Q: The target is an Lsr2 family protein from Corynebacterium: MARKEITQYFDDIDSTPLEEDQVRVVHFSYGKNDYTIDLSEENARRFDEVIRPYIENARKRVTPTQGTRRSTGQTRNSRAREIRQWALDQGKNVSTRGKIPADIIEAYNLAHS

The starting design is an 88-residue minibinder: SFYSYDVDEEELEYWDEEDLEDMIRELEQNLRNWQQALRQLQQQLPRRHPFYMIIYMFLMSNIEAIQYNLRVYRRARRRVRRRERHHH

Modelled complex:
């Protein structure tokens, strides 16, 4: 007596049985877990159409029209200014603002240990 | 999620406070946008719609990731501000 295992795919929304080549897998994360959902091509297309306006609204950038542009970052950056000034004194290239490269921070800390 | 949980908090402490503030404002605006999208879903789609739960979970995952990033950036800003009080 032979045993045969058959994998049957279904659309996870409407339970329609699908052939393997008819399945479109949608991946998403929720919380700390990854999930998948199997959809027919038709339901995958409908899903894309239904979700798109929510994504577009959620990702709409606010374009600055009157935003204050920073010319310098000098008033609140005593540690960062100190590290940048030291790096300039060492002949290193550093920006006037923003993230200080980790190698520069490490060199500063070693020199001032 | 469009927002990463891979934020190196130790590196953020070396950012200028103003840059941390700018990032926090951007994240706060992004959070408001995603929360508005969630409210639109709840107003426009019936809860029994076949895609409702999937879209809800997707929007919520982004909201939660932004909230995580805000906690990390605000914590870094507090540490930078504390360090500035000892500036001389």

Where do they meet?

A: The binder's second and third helices lie against a largely hydrophobic surface, formed by the target's helical F47, V50, I51, Y54, I55 and A58 and its strand residues F28 and Y30. Acidic binder residues also pair with target R70, R76, R84 and K99. All structures and binding effects here come from computation, not measurement.

Q: With that design as the baseline, what does the binder mutation Q40M do?

A: Q40, in the second helix, rests against target Y54 and hydrogen bonds to target N57. The mutation is predicted to be beneficial, and this variant becomes the baseline. Methionine gives up the hydrogen bond but packs against both residues, so a flexible, nonpolar chain probably suits the tyrosine ring better. Nearby, binder W34 gains contact with target I55, while binder E18 loses its salt bridge to target R70.

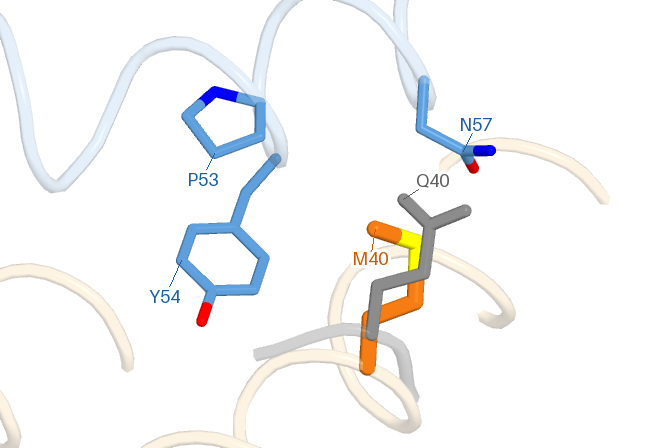
Q40M, with the old side chain in gray, the new one in orange, and target P53, Y54 and N57 in blue. These views use one predicted model apiece and draw its polar contacts as dashes; the discussion ignores those that don't recur across predictions.

Q: What about F51D?

A: F51, in the third helix, nestles among target I13, R46, F47 and V50. Aspartate here is predicted to be strongly deleterious. No reliable bound arrangement emerges, likely because a short, charged group cannot replace the ring's packing and is costly to bury.

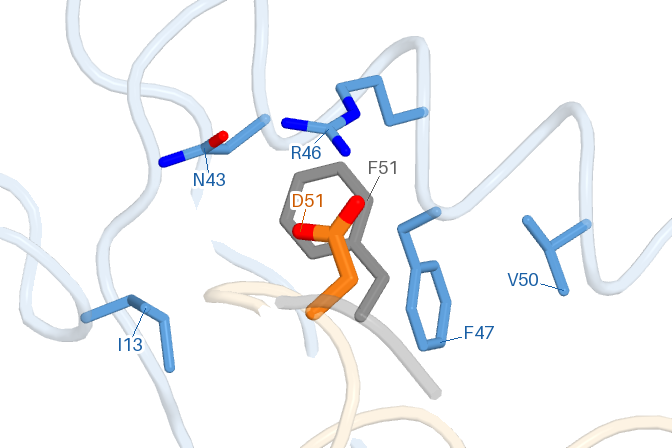
F51D among target I13, N43, R46, F47 and V50.

Q: And reversing a charge with R25E?

A: R25 sits in the second helix with no consistent target contact. The reversal is predicted to be neutral, so it is not kept. Glutamate finds no steady partner either, which may be why the charge matters little.

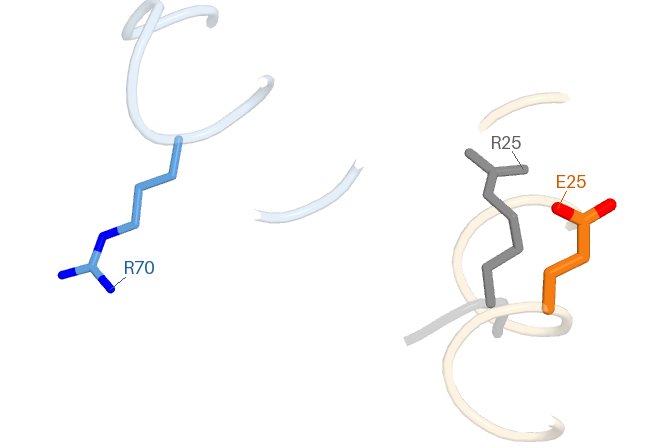
R25E, shown with target R70.

Q: How does W34F fare?

A: W34, also in the second helix, lies against target I55 and A58. The predicted effect is severely deleterious, and the variant cannot be placed on the target with confidence. Aromatic character alone seems insufficient: tryptophan's larger surface or its ring NH may be needed.

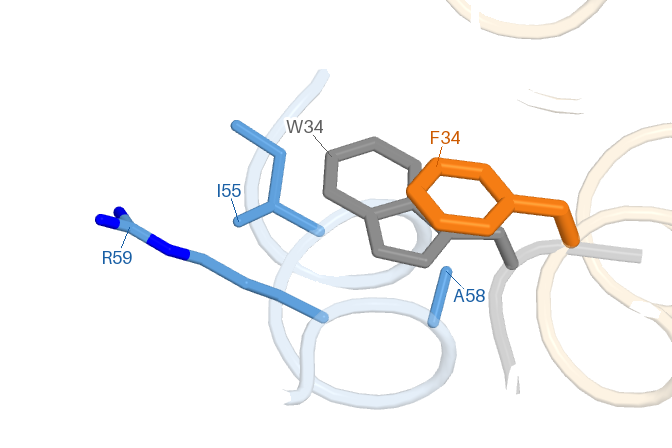
W34F beside target I55, A58 and R59.

Q: What happens with E84R?

A: E84, toward the end of the third helix, touches target S78. This change is predicted to be neutral. Arginine only grazes target R76, and binder Q29 loses contact with target V62, suggesting that these peripheral contacts contribute little.

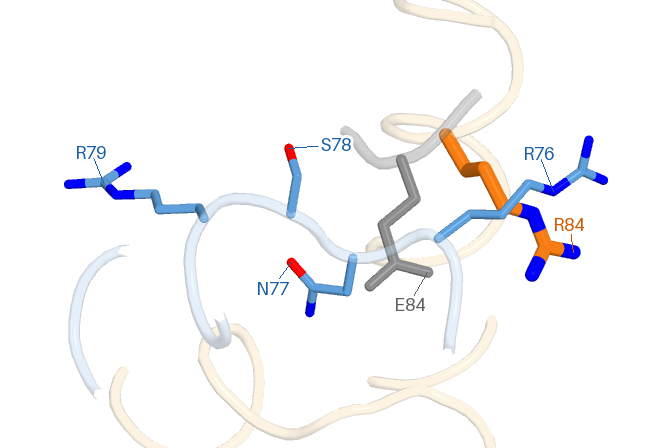
E84R with target R76, N77, S78 and R79.

Q: And M60N?

A: Binder M60, in the third helix, leans on target Y30. The prediction is neutral. Asparagine hardly reaches that ring, and binder I54, M57 and F58 each lose some packing. The contacts do not explain why those losses are tolerated.

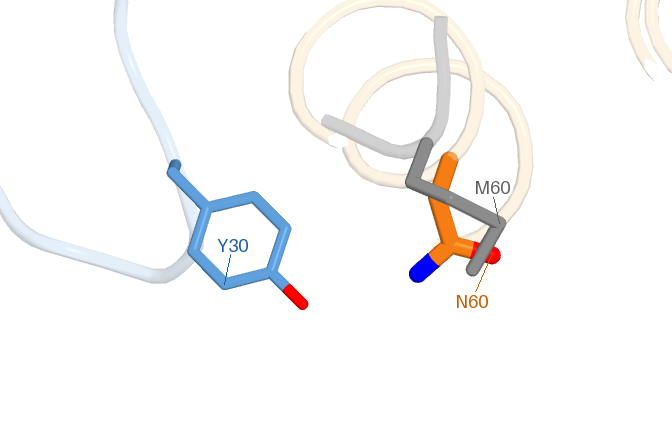
M60N next to target Y30.

Q: What does E18W do?

A: In the baseline, E18 of the second helix only brushes target R69 and R70. Tryptophan is predicted to be neutral. It makes no lasting contact, so its large ring presumably has nothing to pack against.

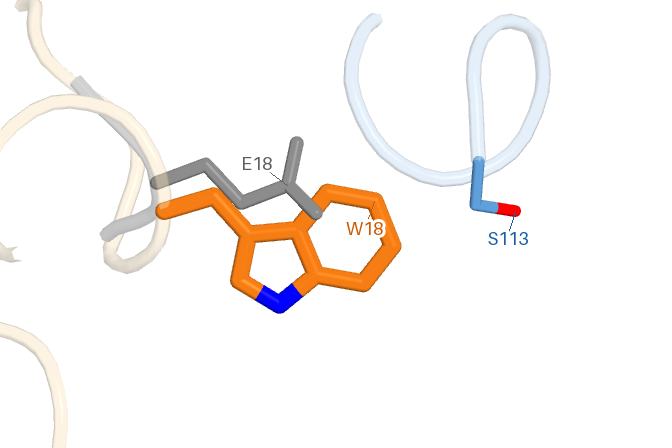
E18W with target S113, the old binder overlaid on the new pose.

Q: And E18Y, at the same position?

A: This replaces the same glutamate at the fringe of target R69 and R70, and it too is predicted to be neutral. Tyrosine finds no stable partner. Together, the two variants suggest that this position adds little to the interface.

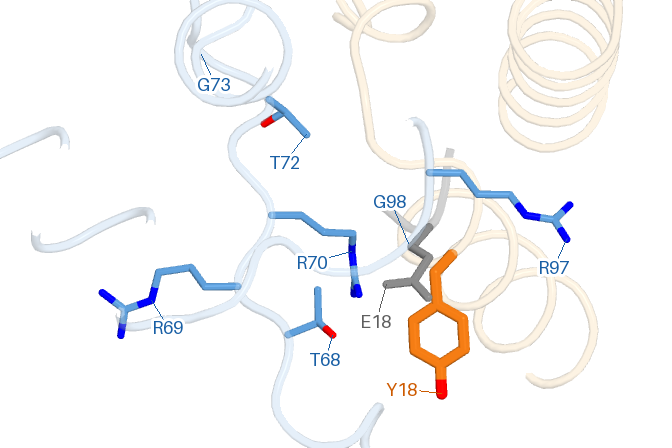
E18Y with target residues including R69, R70, R97 and G98.

Q: How about Y14W?

A: Y14, in the first helix, contacts target I105. The larger ring comes out neutral in the predictions. Tryptophan reaches target R79 and I83 as well as I105, a reminder that broader contact need not improve predicted binding.

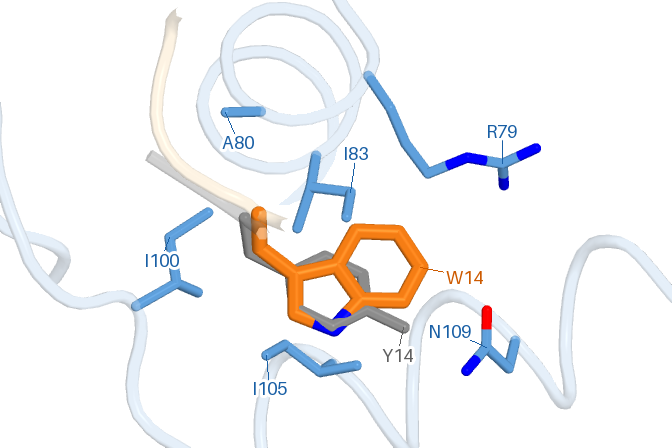
Y14W among target R79, A80, I83, I100, I105 and N109.

Q: What does shortening a side chain with E11D do?

A: E11, in the first helix, lies along target K99 and forms a salt bridge with it. The shortening is predicted to be neutral. Aspartate keeps both interactions, probably because the flexible lysine can adjust to either acid.

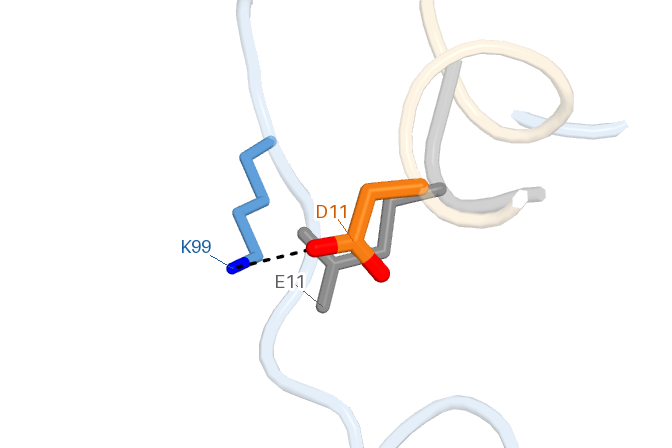
E11D beside target K99.

Q: And N30V?

A: N30, in the second helix, makes only glancing contact with target A58 and V62. A neutral effect is predicted. Valine stays just as marginal, apparently too distant for its nonpolar surface to help. A salt bridge appears between binder D16 and target R81, without evident benefit.

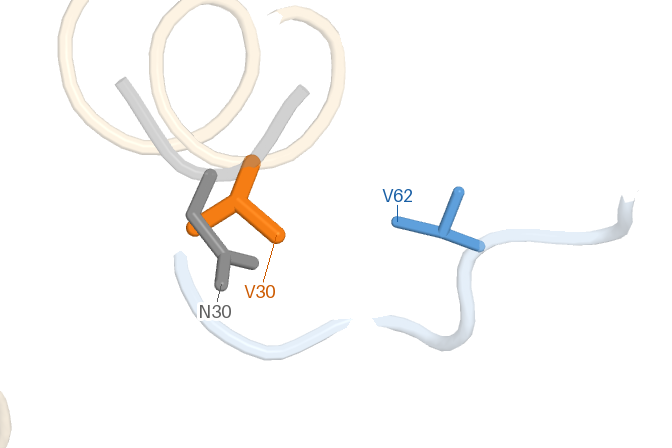
N30V near target V62.

Q: What comes of F58Q?

A: Binder F58, in the third helix, packs against target I51 and I55. Glutamine is predicted to be neutral, leaving Q40M as the baseline. It contacts target F28 instead, and several contacts shift elsewhere, including a new hydrogen bond from binder N33 to the backbone of target K60. The phenyl ring appears dispensable here.

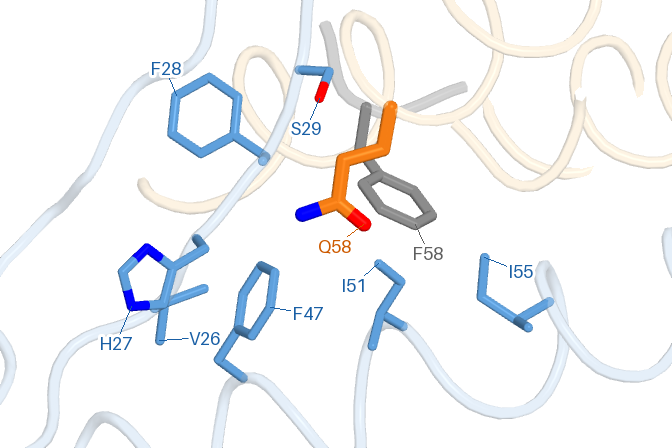
F58Q with target residues including F28, F47, I51 and I55.

Q: What about M40Y?

A: The methionine introduced earlier rests on target Y54 and N57. Replacing it with tyrosine is predicted to be highly deleterious, and no dependable complex results. Glutamine and methionine both fit here and both are slender and flexible, so a rigid ring may be too bulky.

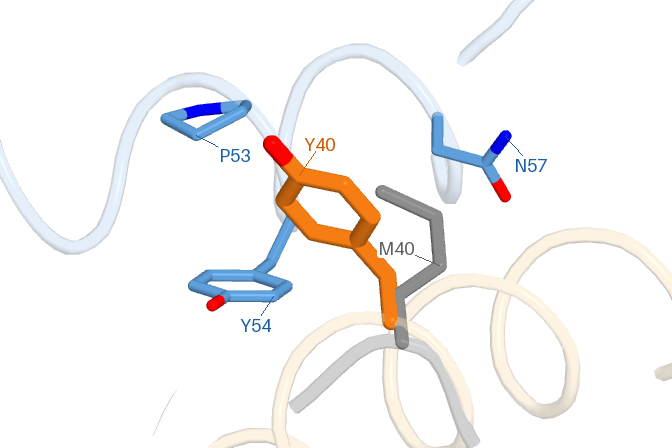
M40Y overlaid on the earlier design's pose, with target P53, Y54 and N57.

Q: And I55R?

A: Binder I55, in the third helix, sits against target F47, V50 and I51. Arginine is predicted to be strongly deleterious. The variant has no well-defined placement, plausibly because a long, charged side chain would be forced into a hydrophobic patch.

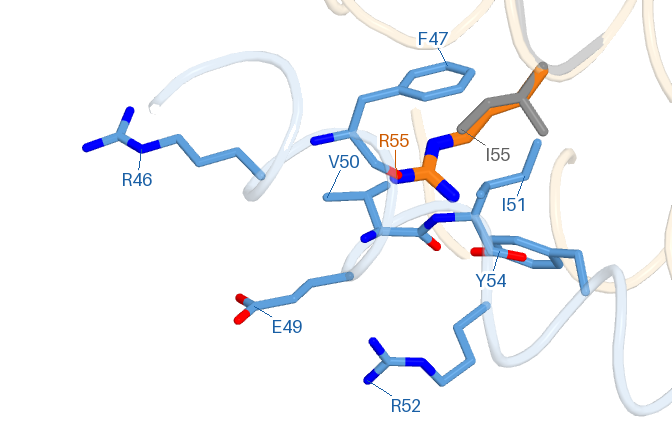
I55R overlaid on the earlier design's pose, with target residues including F47, V50, I51 and Y54.

Q: How does S61G fare?

A: S61, in the third helix, hydrogen bonds to the backbone of target S29 and touches target Y30. Glycine is predicted to be beneficial, making Q40M+S61G the baseline. It only skims those residues, while binder Y5 gains contact with target K32, binder Y14 with target R79, and binder N33 hydrogen bonds to the backbone of target K60. Glycine usually destabilizes helices, but removing the side chain may let this one settle better against the target's strand.

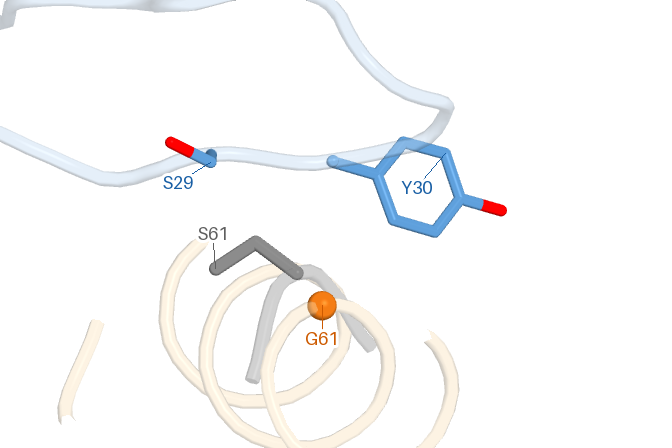
S61G beside target S29 and Y30.

Q: What does F58I do on that baseline?

A: Binder F58 now touches target F28, I51 and I55. The predicted effect is beneficial, and the mutation is carried forward. Isoleucine keeps target F28 and I51 and trades I55 for F47. Since polar glutamine is neutral here, a compact hydrophobic shape may be what helps, although the glutamine variant still has S61 and is not an exact comparison.

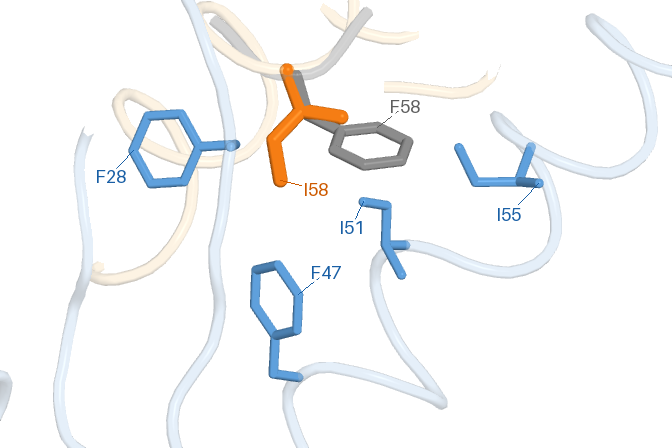
F58I among target F28, F47, I51 and I55.

Q: Which design is best overall?

A: Q40M+F58I+S61G, a combination predicted to be strongly beneficial relative to the start, with a confidently modelled interface. Its sequence is: SFYSYDVDEEELEYWDEEDLEDMIRELEQNLRNWQQALRMLQQQLPRRHPFYMIIYMILMGNIEAIQYNLRVYRRARRRVRRRERHHH

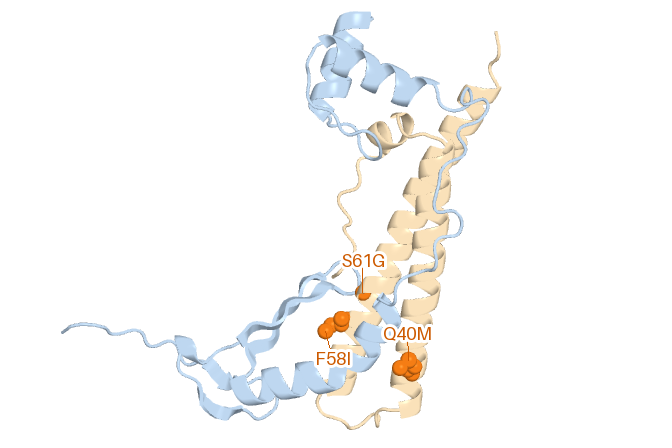
The final complex, with the target in pale blue, the binder in pale orange, and the Q40M, F58I and S61G positions as orange spheres.

Q: So what does this target want from a binder?

A: The predictions favor a closely fitted hydrophobic face across two helices. On the binder's third helix, that means aromatic F51 and aliphatic I55 over target F47 and V50, compact I58 against target F28, F47 and I51, and a minimal residue at 61 beside target S29 and Y30. On the second helix, they favor tryptophan at 34 against target I55 and A58, and flexible, nonpolar methionine at 40 against target Y54.

They argue against putting charge at binder positions 51 or 55, shrinking the ring at 34, or adding a bulky ring at 40. The substitutions at binder positions 11, 14, 18, 25, 30, 60 and 84 leave predicted binding about the same, so the fit of the hydrophobic center deserves attention first.